# Reshaping a nanobody against nitrogen regulatory protein P-II 1

The surface this nanobody covers on nitrogen regulatory protein P-II 1 consists of two helices and an adjoining loop. It mixes acidic side chains with small nonpolar ones and a lysine.

Target sequence: MKKVEAIIKPFKLEDVKEALSEVGVEGMTVVEVKGFGRQKGHTEIYRGSEYTVDFLPKVKIEVVVEDSRSETVVDAIVKAANTGKIGDGKVFVSDVLEAVRIRTGERGSDAVSGS

Starting nanobody: QVQLVESGGGLVQAGDSLRLACAASGITSRIRAMGWFRQAPGKEREYIARIGIRYGFSYYADSVKGRYTISRDNAKNTAYLQMNSLKPEDTANYYCAAARSARPSTLEEDYNYWGQGTQVTVSS

This is the structural model for those sequences.
């Protein structure tokens, strides 16, 4: 199993949700985060002094899928989140050793597949 | 209301190519996926392919994988089925279908709207 984590611009959340729906992802977790990187915070001027605002709002989407589906999920997220400008974000893929559906106790792929 | 109209069917020879079109009209904003089914004489309707409207992710039945390509033109509210290397067993009535779900299953009941069909006949 793979966990796909995407850090994206907040206004792209609905676009990514639609793309994930097209590839059969029904469950995802969304986390509001702040990011700092190449798309740095803006500079503000107050009484002649410059101040840097460090972090920008981002959204993290987390999805767990079977190994065979991870590439398709990544492609869907990238296609939907891309503006071509800095700050579009990144997608990370990691191994998941175990998944358990809290409601049913289903384990492994049964906890994440087709549902 | 959504209306689906298929076109592009006809008589062709084995090995030929054919392109079907399905134009959607009416309240098309409800459509999130479009697909194709076919029904050969004396057989049940068979799923062929579907495509998501917004992002174009597609899924094909194994029987046509590699020979058929589904696509769409959102400006025209139209889905296309490009059929290559046609065989006599591809002879069927081809139905366009549309769903309110972005990823309907291969089952007919997951599709909310249906066209009247267009006949494709492949002679040997």
């Amino acid at each position: 199993m793979k966990k796909v984590e995407a850090i994206i611009k907040p206004f792209k959340l609905e676009d990514v949700k639609e793309a994930l729906s097209e590839v059969g992802v029904e469950g995802m977790t969304v986390v509001e985060v702040k990011g700092f990187g190449r798309q740095k915070g803006h500079t503000e001027i107050y009484r002649g002094s410059e101040y840097t605002v460090d972090f920008l709002p981002k959204v993290k989407i987390e999805v767990v899928v079977e190994d065979s589906r991870s590439e398709t999920v990544v492609d869907a997220i990238v296609k939907a989140a891309n503006t071509g400008k800095i700050g579009d974000g990144k997608v990370f893929v990691s191994d998941v050793l175990e998944a358990v559906r809290i409601r049913t106790g289903e384990r492994g792929s049964d906890a994440v597949s087709g549902s | 209301q959504v209306q689906l109209v298929e076109s592009g069917g006809g008589l062709v020879q084995a090995g030929d190519s054919l392109r079907l079109a399905c134009a959607a009209s009416g309240i098309t904003s409800r459509i999130r996926a479009m697909g194709w089914f076919r029904q050969a004489p004396g057989k049940e309707r068979e799923y062929i392919a579907r495509i998501g409207i917004r992002y174009g992710f597609s899924y094909y039945a194994d029987s046509v994988k590699g020979r058929y390509t589904i696509s769409r033109d959102n400006a025209k509210n139209t889905a296309y089925l490009q059929m290559n290397s046609l065989k006599p067993e591809d002879t069927a009535n081809y139905y366009c279908a549309a769903a309110r779900s972005a990823r309907p299953s291969t089952l007919e009941e997951d599709y909310n709207y249906w066209g009247q069909g267009t006949q494709v006949t492949v002679s040997s």

All structures and binding effects described here come from computational prediction, not laboratory measurement. Residues are numbered sequentially along each chain, without an antibody scheme.

At the start, the binder's R32 in CDR1 forms a salt bridge with target E18. In CDR2, R54 pairs with target D15, Y55 and F57 lie against both helices, and the backbone of residues 54 to 57 hydrogen-bonds to target E22. In CDR3, A102 and R103 cover target S21, E22 and G24.

## Design 1: G52->K

Introduced into this binder, G52->K is a major predicted setback for binding. The glycine only grazes target E22, and with lysine the complex cannot be modelled reliably. There may be no room for a long side chain, even one of complementary charge. The starting nanobody remains the running best.

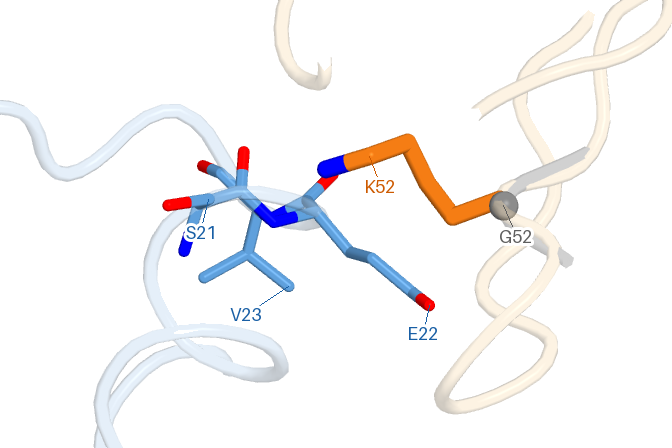
G52->K overlaid on the earlier pose, with the old residue gray, the new one orange, and target S21, E22 and V23 blue. Dashes in these pictures mark polar contacts in a single prediction; the text follows the consensus of the predictions, so the two can differ.

## Design 2: R32->T and Y55->F

Following R32->T and Y55->F, predicted binding is enhanced. Position 32 gives up its salt bridge to target E18. Phenylalanine loses tyrosine's hydrogen bond to the target D15 backbone but keeps most of the ring's packing, including against A19 and A80.

Elsewhere, binder R54 and R103 gain salt bridges to target E18 and E26 respectively, and binder Y59 bonds to the target E22 backbone. These gains may outweigh the losses, though neither change can be credited alone. Both enter the running best.

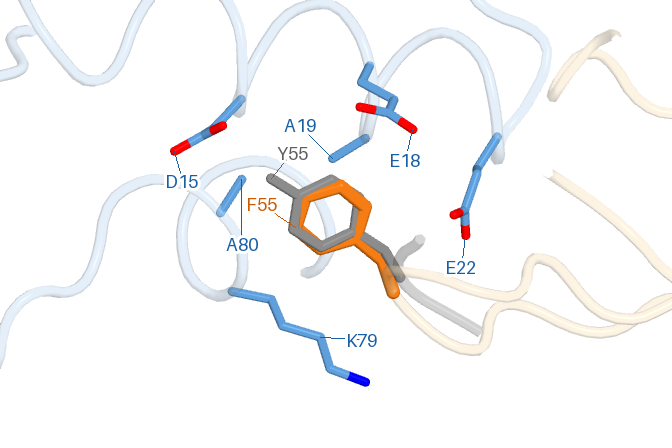
Y55->F among target D15, E18, A19, E22, K79 and A80.

## Design 3: R54->K

Under R54->K, the interface is expected to become neither stronger nor weaker. Lysine preserves the salt bridges to target D15 and E18, suggesting that either positive side chain serves. The running best keeps arginine.

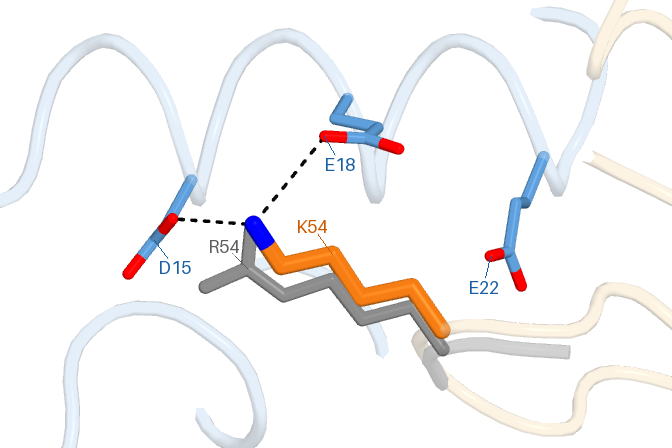
R54->K beside target D15, E18 and E22.

## Design 4: G52->F and F55->L

For G52->F with F55->L, the computed verdict is a severely impaired binder. No dependable placement emerges. Bulk near target E22 and loss of the ring against A19 and A80 are both plausible causes. Neither change is kept.

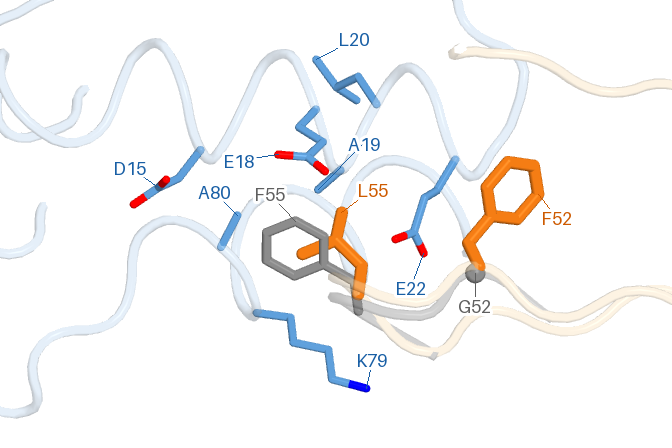
G52->F and F55->L overlaid on the earlier pose, near target A19, E22 and A80.

## Design 5: T32->N

The predicted outcome of T32->N is a large loss of binding. Threonine has no stable contact with the target, yet the asparagine variant cannot be placed with confidence. The contacts do not explain this, and threonine stays.

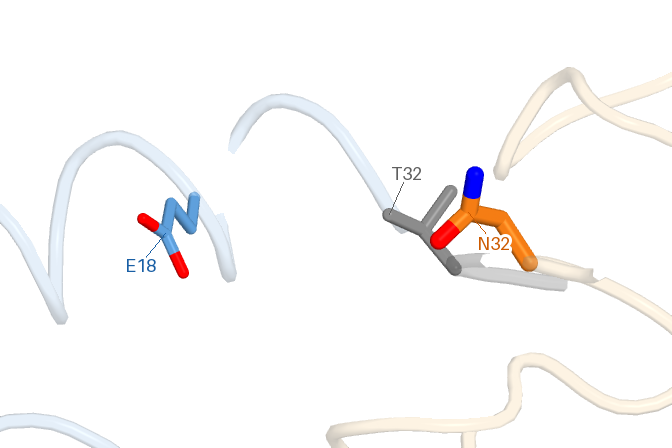
T32->N near target E18.

## Design 6: P104->R

In this binder, P104->R is a predicted improvement. The CDR3 proline rests against target E22, V23 and G24. Arginine keeps the latter two contacts, hydrogen-bonds to the V23 backbone, and adds a backbone-to-backbone bond with target S21, probably because it has the amide hydrogen that proline lacks.

The gain comes despite the nearby positive charge of target R69 and the loss of contacts from binder R54, Y59 and A102 to target E22. R104 joins the running best.

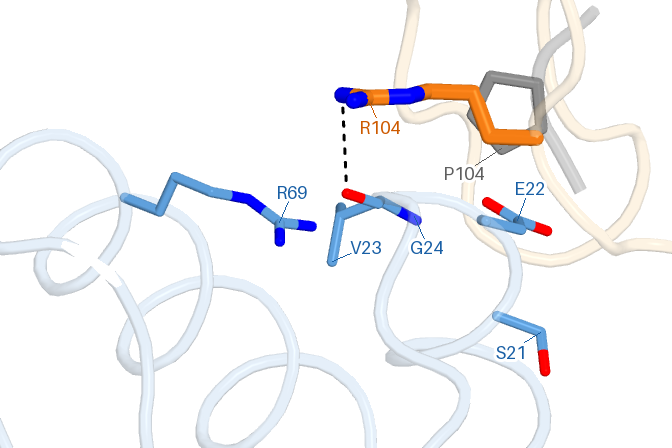
P104->R with target S21, E22, V23, G24 and R69.

## Design 7: L107->N

Following L107->N, modelled binding is essentially unaltered. Neither side chain at this CDR3 position engages the target consistently, which may be why polarity matters little. Leucine stays.

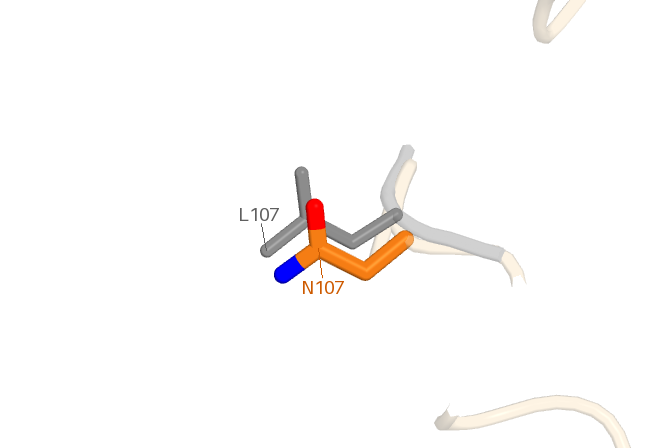
L107->N, with no target residue close enough to draw.

## Design 8: G56->Y and A102->Q

Under G56->Y and A102->Q, the interface is predicted to become much weaker. Beforehand, the glycine backbone bonds to target E22 and the alanine brushes target E18, S21 and E22. Afterwards, the binding arrangement is uncertain. Either larger residue could crowd the helix, and both are dropped.

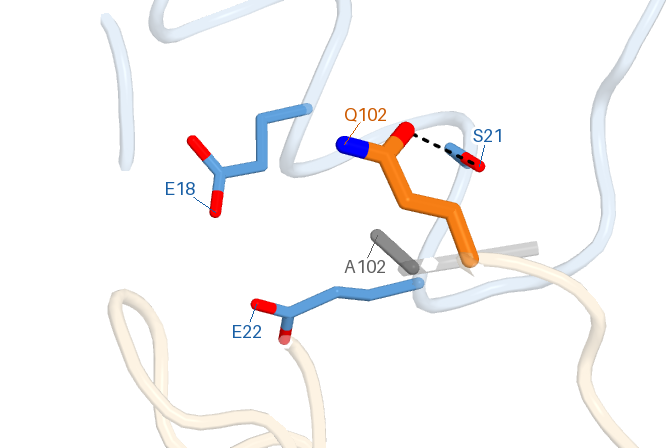
A102->Q beside target E18, S21 and E22.

## Design 9: F55->L and A102->V

The variant with F55->L and A102->V is computed to be a far poorer binder. It yields no trustworthy complex. Leucine may fail to replace the ring's broad packing across both target helices, or branched valine may fit badly near target S21. The running best stands.

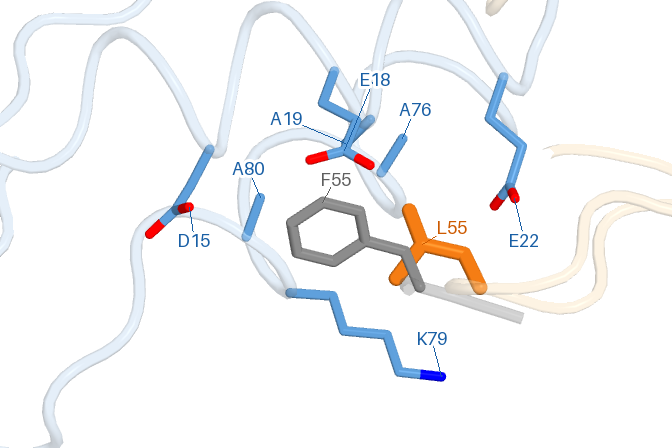
F55->L among target D15, E18, A19, E22 and A80.

## Design 10: R54->N and A102->N

The expected result of R54->N and A102->N is a steep loss of binding. Position 54 trades salt bridges with target D15 and E18 for hydrogen bonds to E18 and E22. Binder N102 bonds to target S21, and binder R103 pairs with target E26. These additions may not repay the lost charge, although N102 could itself be costly. Neither change is carried forward.

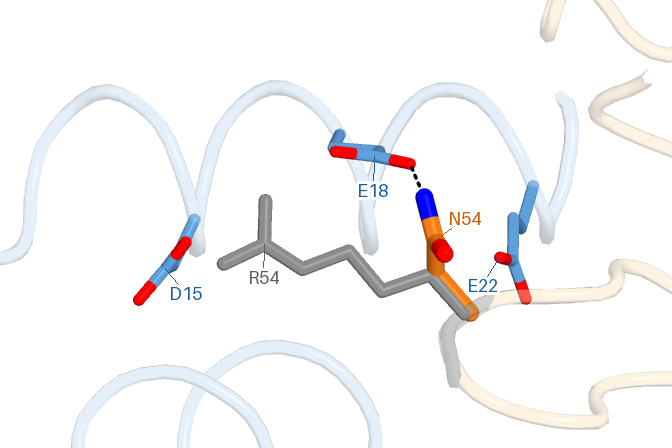
R54->N facing target D15, E18 and E22.

## Design 11: R30->S and T32->R

Introduced together, R30->S and T32->R improve predicted binding. Position 30 makes no lasting target contact with either residue. R32 recovers the salt bridge to target E18 that threonine lacks, and the binder's R54 backbone regains its bond to target E22. The restored charge pair is a likely contributor, but the changes are not tested separately. Both pass into the running best.

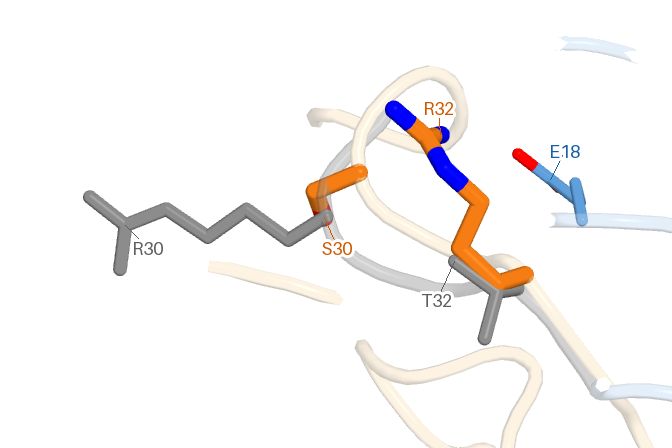
R30->S and T32->R with target E18.

## Design 12: F55->V and F57->R

Following F55->V and F57->R, predicted binding is sharply reduced. Both backbones still bond to target E22, but the rings' packing against target D75, A76, K79 and A80 disappears. The nanobody shifts, and its R104 loses the hydrogen bonds to target S21 and V23. The rings therefore seem to anchor it to the second helix, and both are retained.

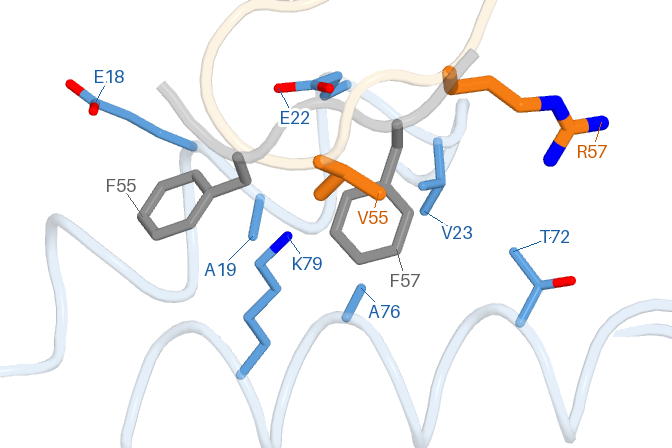
F55->V and F57->R near target A19, E22, V23, A76 and K79.

## Design 13: I53->R and F55->K

With I53->R and F55->K, the interface is expected to weaken greatly. Isoleucine only skims target E22, whereas phenylalanine covers target A19 and A80, a poor setting for a charge. That mismatch is a possible cause, but there is no reliable structure to check it against. Both changes are discarded.

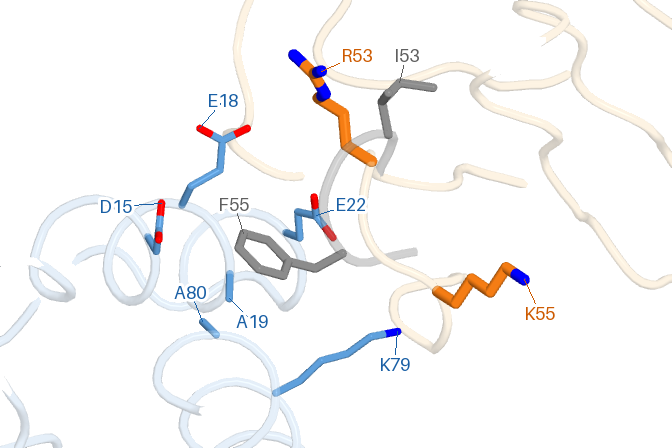
I53->R and F55->K overlaid on the earlier pose, near target A19, E22 and A80.

## Design 14: R54->K

For R54->K, now alongside R32, the computed verdict is an equivalent binder. Lysine reproduces arginine's salt bridge to target D15, its packing against E18 and its backbone bond to E22. The running best is unchanged.

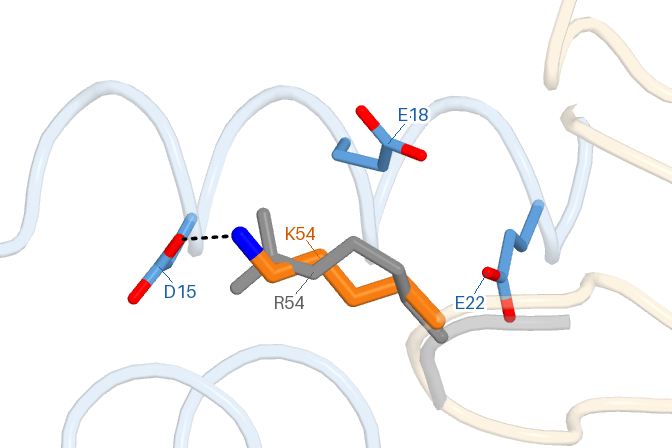
R54->K with target D15, E18 and E22.

## Design 15: I53->F and A102->M

The modelled outcome of I53->F and A102->M is a large loss of binding. Position 53 still only grazes target E22. Methionine extends alanine's contact with target E18 to S21 and E22, and binder R50 and Y59 gain contacts. However, binder R103 leaves target E26, and R104 loses its bonds to target S21 and V23. Added bulk may dislodge CDR3, and neither change is kept.

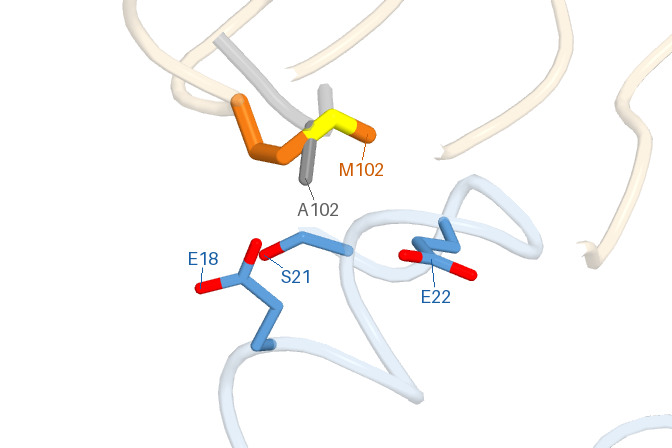
A102->M against target E18, S21 and E22.

## Design 16: R104->L and E108->A

In this binder, R104->L with E108->A is predicted to be neutral. Leucine keeps the backbone bond to target S21 and the packing against V23 and G24. It loses the hydrogen bond to V23 but also removes the like charge near target R69, and these effects may cancel. Position 108 holds no steady contact either way. The running best stands.

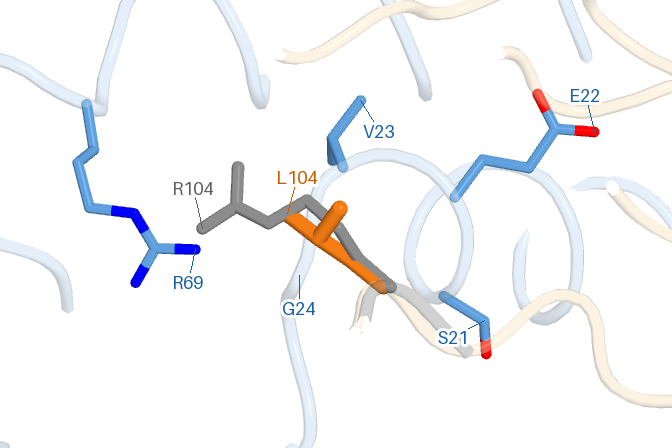
R104->L with target S21, E22, V23, G24 and R69.

## Design 17: R54->N and F55->N

Following R54->N and F55->N, computed binding is greatly reduced, and no convincing complex emerges. The small polar side chains remove both the charge that pairs with target D15 and the ring that covers target A19 and A80. Either loss could be responsible, and neither change is adopted.

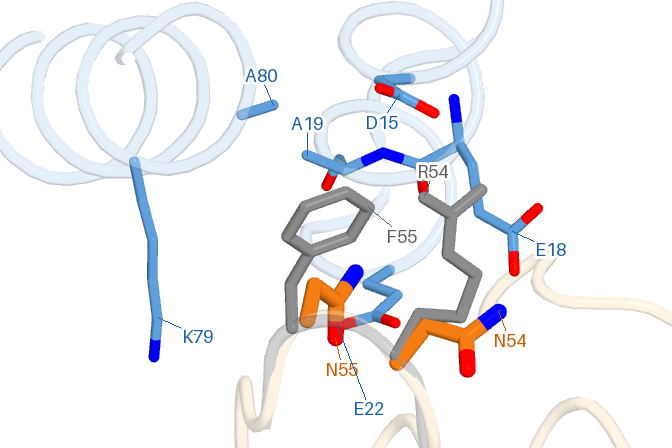
R54->N and F55->N overlaid on the earlier pose, near target D15, E18, A19 and A80.

## What this target wants from a binder

The best overall is design 11, which differs from the start by R30->S, Y55->F and P104->R. Its interface is modelled with confidence, and its predicted binding is far better than the starting nanobody's.

Final nanobody: QVQLVESGGGLVQAGDSLRLACAASGITSSIRAMGWFRQAPGKEREYIARIGIRFGFSYYADSVKGRYTISRDNAKNTAYLQMNSLKPEDTANYYCAAARSARRSTLEEDYNYWGQGTQVTVSS

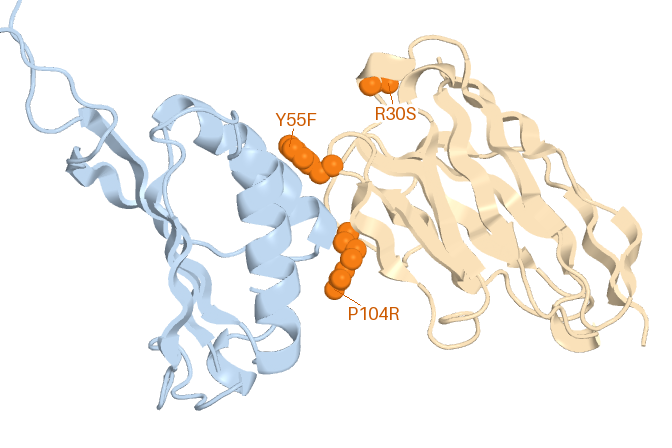
The whole final complex, with the target pale blue, the binder pale orange, and side chains that differ from the start as orange spheres.

The predictions favor a CDR2 whose backbone grips target E22 while aromatic rings at 55 and 57 span the two helices. They also favor positive charge facing target D15 and E18: arginine or lysine at binder position 54, and probably arginine at 32. At binder position 104, arginine and leucine both appear suitable, each offering a backbone bond to target S21 and packing against V23 and G24.

The predictions argue against large side chains at binder position 52 and asparagine at 32. They also disfavor nonaromatic residues at 55 or 57, loss of charge at 54, and extra bulk at 53, 56 or 102, although that evidence comes entirely from paired changes.